Client: The target is a bacterial DUF600 family protein: MQVEEIYLKIGKEVFNAVQSDNWTEAKLYLEVTGDEGNSVVGYTGKYVENENFKHLSVRNIDNAIVDWVADLHKITTEGGNNQWNKAIFTLFPNGNFDTEFIWDQAWHDEIVKLSKS

The starting antibody Fv, with heavy (HC) and light (LC) chains each numbered sequentially, is: VH: EVQLVQSGAEVKKPGASVKVSCKASGYSFTRGATHWVRQAPGQGLEWIGGILALLGIKKYRQKFQGRVTMTADTSTSTVYMELSSLRSEDTAVYYCARGIGGEFFGFHYATLEVWGQGTLVTVSS VL: DVQVTQSPSSLSASVGDRVTITCRSSQSYEYFYGFDYVSWYLHKPGKAPQLLIYEVEVLDSGVPDRFSGSGSGTDFTLTISSLQPEDFATYYCMQVDGFPGTFGQGTKVEIK

Backbone model:
Amino acid sequence: MQVEEIYLKIGKEVFNAVQSDNWTEAKLYLEVTGDEGNSVVGYTGKYVENENFKHLSVRNIDNAIVDWVADLHKITTEGGNNQWNKAIFTLFPNGNFDTEFIWDQAWHDEIVKLSKS
Amino acid sequence: EVQLVQSGAEVKKPGASVKVSCKASGYSFTRGATHWVRQAPGQGLEWIGGILALLGIKKYRQKFQGRVTMTADTSTSTVYMELSSLRSEDTAVYYCARGIGGEFFGFHYATLEVWGQGTLVTVSS
Amino acid sequence: DVQVTQSPSSLSASVGDRVTITCRSSQSYEYFYGFDYVSWYLHKPGKAPQLLIYEVEVLDSGVPDRFSGSGSGTDFTLTISSLQPEDFATYYCMQVDGFPGTFGQGTKVEIK
Repeated sequence: MQVEEIYLKIGKEVFNAVQSDNWTEAKLYLEVTGDEGNSVVGYTGKYVENENFKHLSVRNIDNAIVDWVADLHKITTEGGNNQWNKAIFTLFPNGNFDTEFIWDQAWHDEIVKLSKS
Repeated sequence: EVQLVQSGAEVKKPGASVKVSCKASGYSFTRGATHWVRQAPGQGLEWIGGILALLGIKKYRQKFQGRVTMTADTSTSTVYMELSSLRSEDTAVYYCARGIGGEFFGFHYATLEVWGQGTLVTVSS
Repeated sequence: DVQVTQSPSSLSASVGDRVTITCRSSQSYEYFYGFDYVSWYLHKPGKAPQLLIYEVEVLDSGVPDRFSGSGSGTDFTLTISSLQPEDFATYYCMQVDGFPGTFGQGTKVEIK
């Protein structure tokens, strides 16, 4: 799947999960760990309605998003130059979106520690 | 239907160990975290720890660190919690539980939707 | 470590009463997500706990709409708008900030 297709699929899920006709932005927060073929993806989100934050409930998002985010992570980190383990996907009502990739070193170190017996 | 079925009640002496099982059905066992919570008589709910079987990730409340071990058997979709060096204050009903939503957020945002039936562990002389 | 305190520890009420239970943490939970993750549970003797509300305000499937949740920062509230006979139980909040989650000490709702 191409990166553009992945962003469209994520955007559609975020758009459909917003339970408001009067919102200004929505954010989906992503966490990714593990290796190729054995990655674990977490997600949660929020949106702004009339200047108030509301939960973007994970139950309103198709769980297939886990596979799309795993593919996105594989594609965007290929070649080793742009490692990330967290991301923020921001969607606006007009369909514009932005993605911020983040490397959280403390979280990475905790996961490595927790994966040992 | 999503279910968690636990092993039966146990009676143990101080200093012994107990191993409680939690068998899952009707959902993706390996990708979601399983949590353990207990309630001692007259006390509230207390989170013990959790395990994410797919990556072998385990995290325990500090109070239990060194006495608790969580393991998984993916072939039987079963998680185990073993508590060692038992004391009388470990007498409790032990529950396994599983969270809602994204796989990994079960560790960070343990919203416990599905619960096992509970296992009474009695520690007495 | 974070401490989570519910108030009151117990209360007596009649069928039809409005009941309010508060959950307060010793510090605000703020993560890169910028939102609070609090859940509420009902527990009756001899039964497993039951999820009522997650993500502060979202009712779990099948939970009657007489239950509602609200709050932010360190202060969160469960409200039962008109208490029913099946609502006499002990209620727990759980606040999550990474690992591990922390339960409040519980609020027992008894028949008056």

Consultant: Every structure and outcome here is a computed prediction, untested by experiment.

Client: What does HC I57->A do?

Consultant: Predicted affinity rises, making this the best design so far. In CDR-H2, isoleucine lies against the target's helical I111, L114 and S115. Alanine keeps only L114, while HC F107 gains contact with L114 and HC L54 with target N38. The smaller residue may let its neighbours settle closer.

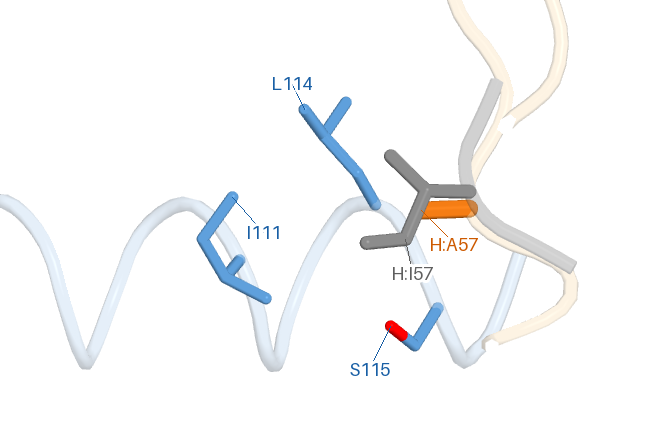
HC I57->A, with the old side chain gray, the new one orange, and target I111, L114 and S115 blue. These views use one predicted model apiece and draw its polar contacts as dashes; some don't hold up in repeat predictions, and the text doesn't count them.

Client: Building on that, how about HC L54->I with HC F107->P?

Consultant: This mutant ranks lower. Isoleucine keeps target N38 but loses V40, and proline in CDR-H3 gives up the ring's contact with target L114. Either loss of hydrophobic packing could be responsible.

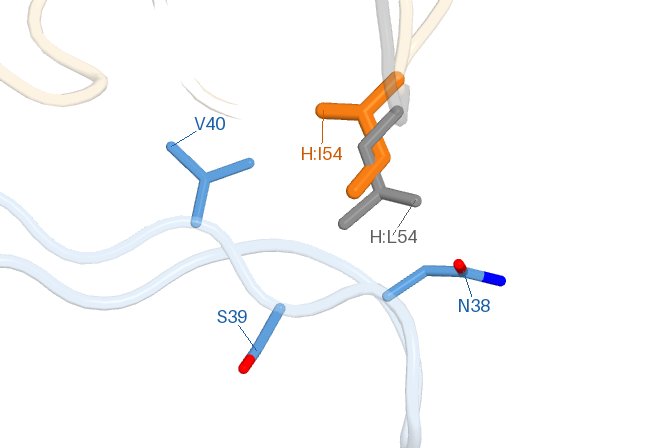
HC L54->I beside target N38, S39 and V40.

Client: And HC F107->W with LC Y54->F?

Consultant: The pair is predicted to be harmless, but is not kept. Tryptophan retains target L114 and adds I111. The framework phenylalanine still meets target R59 but lacks the hydroxyl that bonds to S57. These effects may be small, or may cancel.

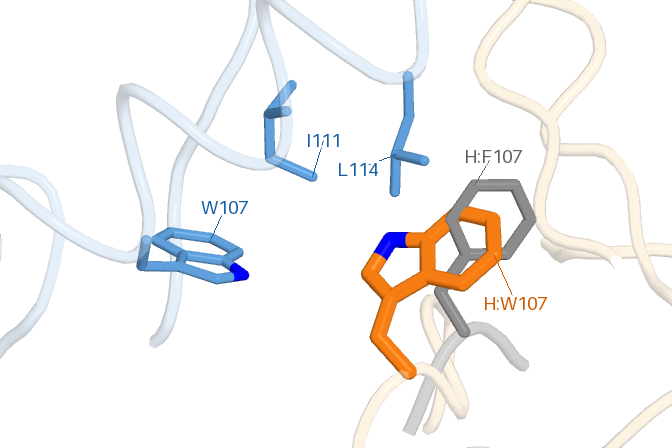
HC F107->W beside target W107, I111 and L114.

Client: What about HC L54->F with HC E113->D?

Consultant: Predicted affinity falls. Phenylalanine still touches target N38 and V40, and aspartate preserves the salt bridge to R59. The cost may be indirect: HC R98 now sits near the similarly charged R59, and LC Y54 loses its hydrogen bond to target S57.

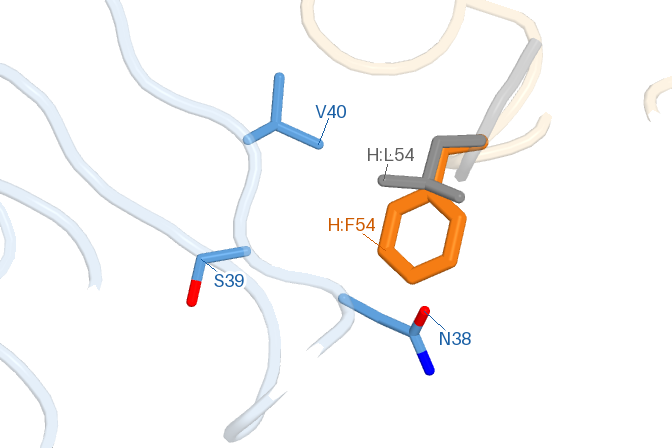
HC L54->F near target N38, S39 and V40.

Client: Suppose HC F105->L comes with LC Y31->R and LC F35->E?

Consultant: Together they are predicted to be harmful. Leucine gains packing against target E31, Y43 and T44, and glutamate trades target H55 for a salt bridge to K46. However, arginine loses the tyrosine's hydrogen bond and packing with target E31, which may outweigh those gains.

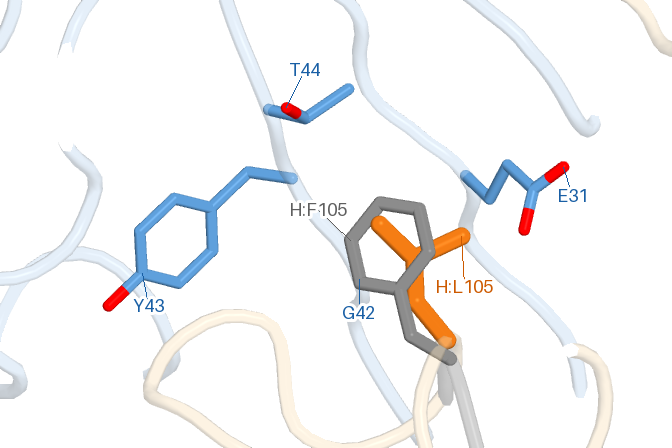
HC F105->L with target E31, G42, Y43 and T44.

Client: How do HC R31->I and LC Y33->F fare?

Consultant: The ranking holds steady, and neither is adopted. Isoleucine stays against target V66 but cannot form the salt bridge to D67. Phenylalanine keeps target Y29, though a backbone hydrogen bond to K46 disappears. New packing by HC F104 may compensate.

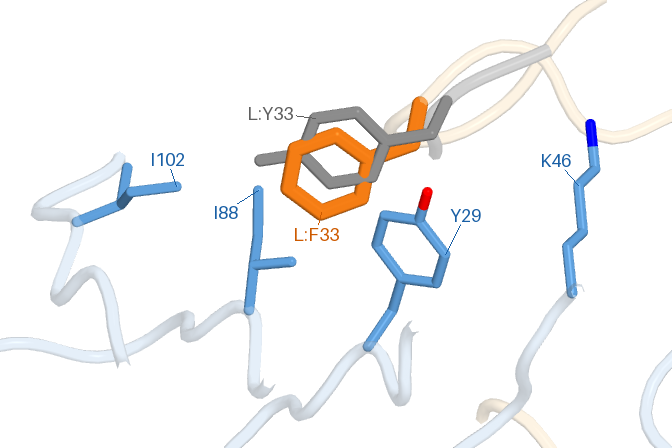
LC Y33->F among target Y29, K46, I88 and I102.

Client: What happens with HC R31->K, HC G101->P and LC V58->L?

Consultant: This mutant ranks higher and becomes the best design so far. In CDR-L2, the longer leucine rests against target H55 and S57, which valine only grazes. Lysine loses the arginine's contacts with target V66 and D67. Proline, like glycine, makes little contact, but may stiffen CDR-H3. No single substitution can be credited.

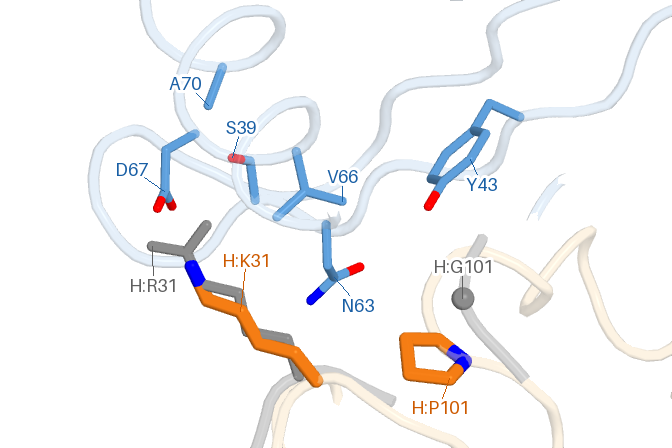
HC R31->K and HC G101->P near target S39, Y43, N63, V66 and D67.

Client: From there, what about LC D36->G with LC Y54->S?

Consultant: Predicted affinity falls. Glycine loses the backbone hydrogen bond to target H55, perhaps because CDR-L1 loosens. Serine hydrogen-bonds to target R59, but gives up the ring's packing there and the bond to S57.

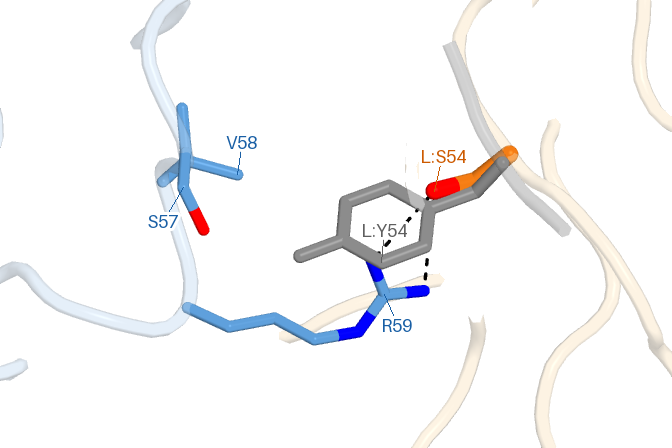
LC Y54->S beside target S57, V58 and R59.

Client: And HC P101->S with LC Y37->F?

Consultant: Predicted affinity is essentially unchanged, so the best design so far stands. Serine turns a glancing contact with target N63 into a hydrogen bond, while phenylalanine keeps its packing against T44 but cannot hydrogen-bond to it. The gain may offset the loss.

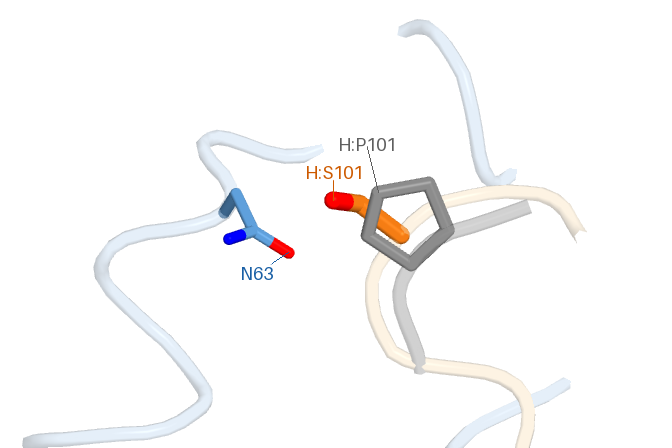
HC P101->S beside target N63.

Client: What does HC E113->Q do alone?

Consultant: It is predicted to be harmless, though it is not carried forward. Neutral glutamine loses the salt bridge and only brushes target R59. That bridge seems dispensable, possibly because LC D60 also pairs with R59.

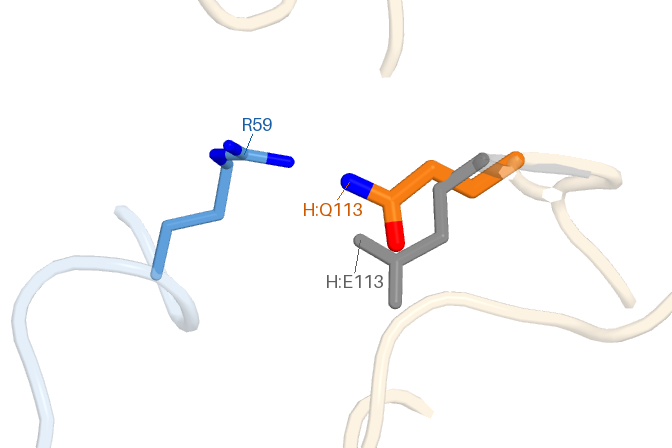
HC E113->Q facing target R59.

Client: And HC L55->G?

Consultant: The mutant ranks lower. Removing this CDR-H2 side chain removes its packing against target V40, leaving only faint contact with S115. That hydrophobic cover probably matters, and a new salt bridge from HC K31 to target D67 does not make up for the substitution.

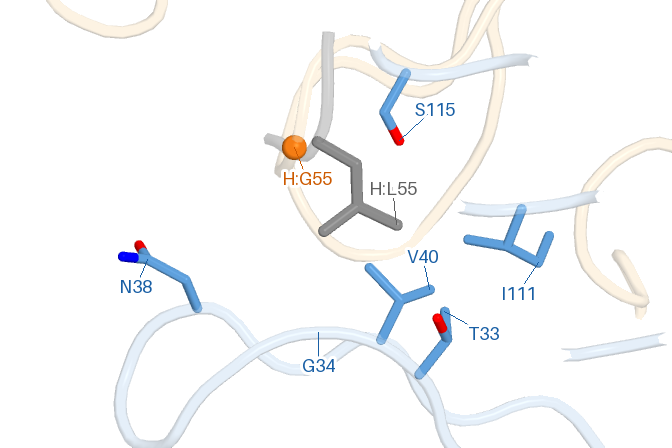
HC L55->G among target T33, G34, N38, V40, I111 and S115.

Client: How about HC H108->G with LC Y33->D?

Consultant: It ranks about level, and neither substitution is kept. Glycine loses the histidine's hydrogen bond and packing with target E110. Aspartate stays against target Y29 and adds a hydrogen bond to T44, while LC F32 reaches I88 and I102, perhaps restoring the balance.

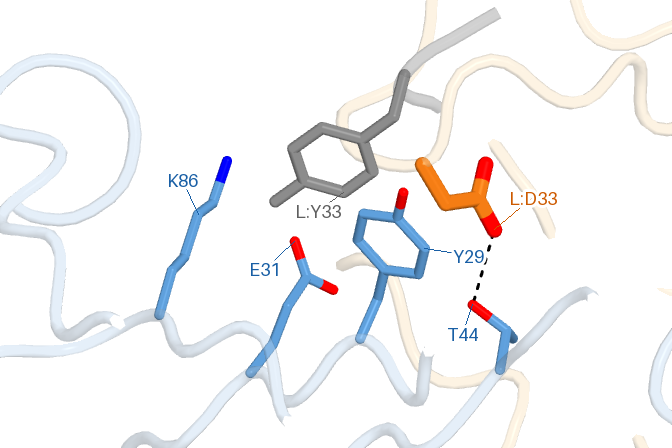
LC Y33->D with target Y29, E31, T44 and K86.

Client: What of HC G102->D with HC H108->I?

Consultant: This pair is predicted to be harmful. Aspartate touches target Y43 and V66 and bonds to N63, but the glycine's backbone-to-backbone hydrogen bond with Y43 is gone. Isoleucine loses target E110. Since the previous mutant tolerates losing E110, the broken backbone pairing is the likelier cause, though it is not isolated.

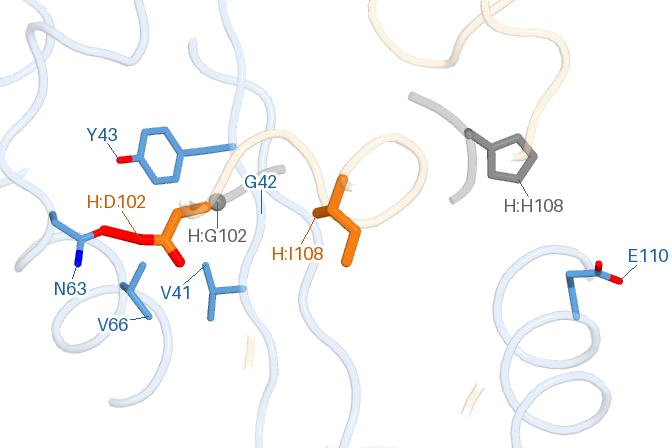
HC G102->D and HC H108->I near target Y43, N63, V66 and E110.

Client: What does HC F107->S do?

Consultant: Predicted affinity falls. Small, polar serine does not hold target L114 as the ring does, and nearby HC F105 loses target E31, Y43 and T44. Together with the proline and tryptophan mutants, this suggests that a large hydrophobic residue here both covers L114 and supports CDR-H3.

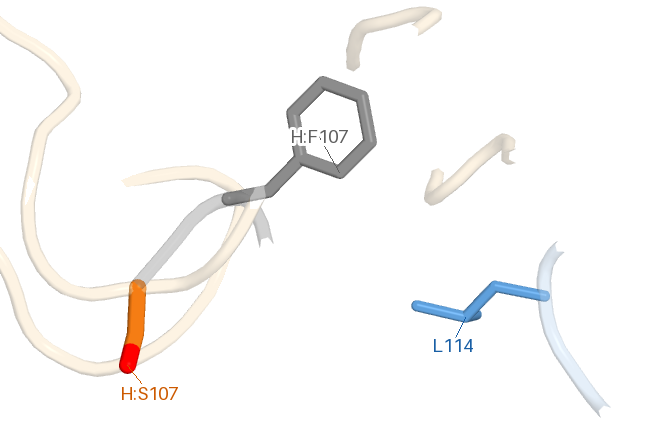
HC F107->S beside target L114.

Client: And HC G56->N with LC F35->D?

Consultant: The pair is predicted to be helpful, and both join the best design so far. Their own contacts do not explain why: asparagine, like glycine, only skims target L114 and S115, and aspartate gives up the ring's packing with Y29, T44, G45 and K46. CDR-L1 may reseat itself, since LC Y31 gains a hydrogen bond to target K86 and LC F32 now meets I88 and I102.

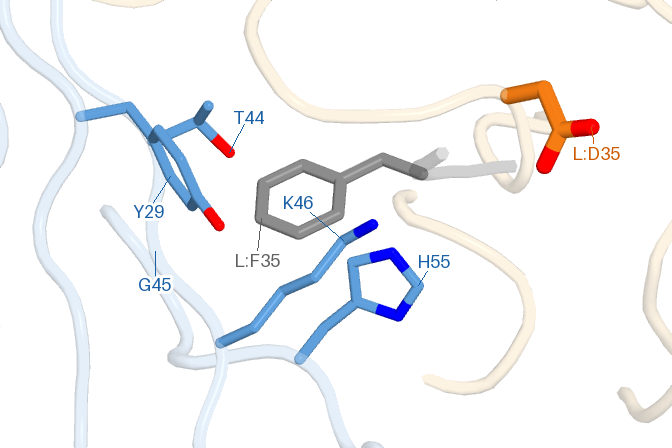
LC F35->D with target Y29, T44, G45, K46 and H55.

Client: On that background, how do HC E113->D and LC G98->T fare?

Consultant: Predicted affinity hardly moves, and neither is retained. The shorter acid still pairs with target R59, and LC position 98 has no lasting target contact either way. HC R98 again approaches R59, so the earlier fall with HC E113->D may owe more to HC L54->F, although the backgrounds differ.

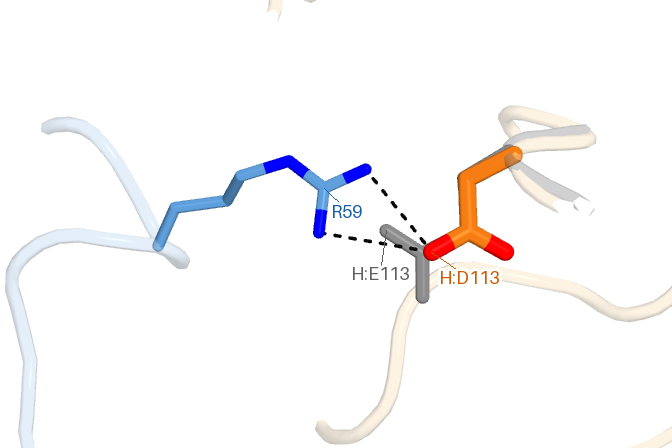
HC E113->D facing target R59.

Client: What about the reversions HC K31->R and HC A57->I?

Consultant: The mutant ranks about the same and is set aside. Arginine loses the salt bridge that lysine now makes with target D67. Isoleucine regains target I111 and S115, while HC F107 loses L114. Alanine's earlier advantage may therefore depend on its surroundings.

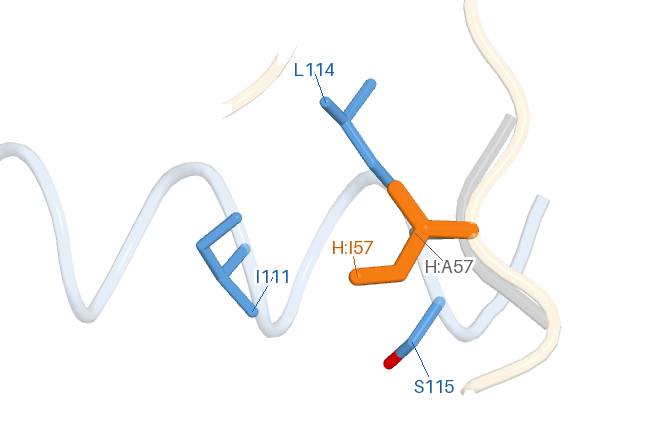
HC A57->I beside target I111, L114 and S115.

Client: Which design is best overall?

Consultant: It carries HC R31->K, G56->N, I57->A and G101->P, plus LC F35->D and V58->L. It ranks far higher than the start, with a confidently predicted interface: VH: EVQLVQSGAEVKKPGASVKVSCKASGYSFTKGATHWVRQAPGQGLEWIGGILALLNAKKYRQKFQGRVTMTADTSTSTVYMELSSLRSEDTAVYYCARGIPGEFFGFHYATLEVWGQGTLVTVSS VL: DVQVTQSPSSLSASVGDRVTITCRSSQSYEYFYGDDYVSWYLHKPGKAPQLLIYEVELLDSGVPDRFSGSGSGTDFTLTISSLQPEDFATYYCMQVDGFPGTFGQGTKVEIK

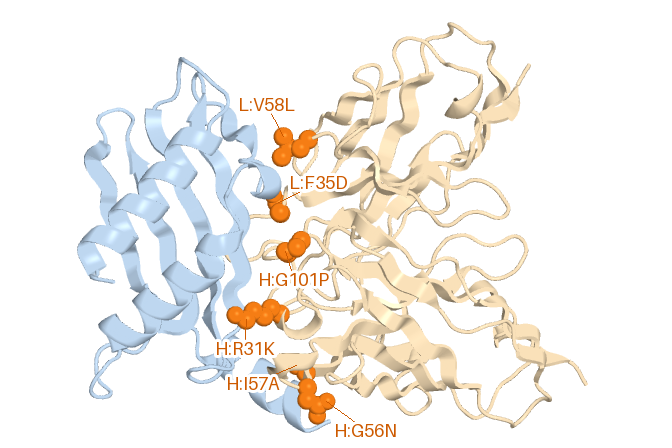
The final complex, with the target pale blue, the binder pale orange, and side chains that differ from the start as orange spheres.

Client: So what does this target want from a binder?

Consultant: The predictions favor hydrophobic cover for target V40 and L114. Single substitutions support leucine at HC 55 and a large side chain at HC 107, while combined ones suggest keeping HC L54. Alanine is enough at HC 57.

Along the target's strands, they favor HC G102 pairing with the Y43 backbone, LC Y31 bonding to E31 and K86, and aromatic LC F32 against I88 and I102. Around target H55 to R59, they favor the backbone bond from LC D36, a ring at LC 54 and leucine at LC 58, although none of these is isolated.

The charge at HC 113 and the hydroxyls of LC Y33, Y37 and Y54 appear negotiable. The predictions disfavor stripping the side chain at HC 55 or HC 107, and trading established backbone hydrogen bonds for new side-chain contacts.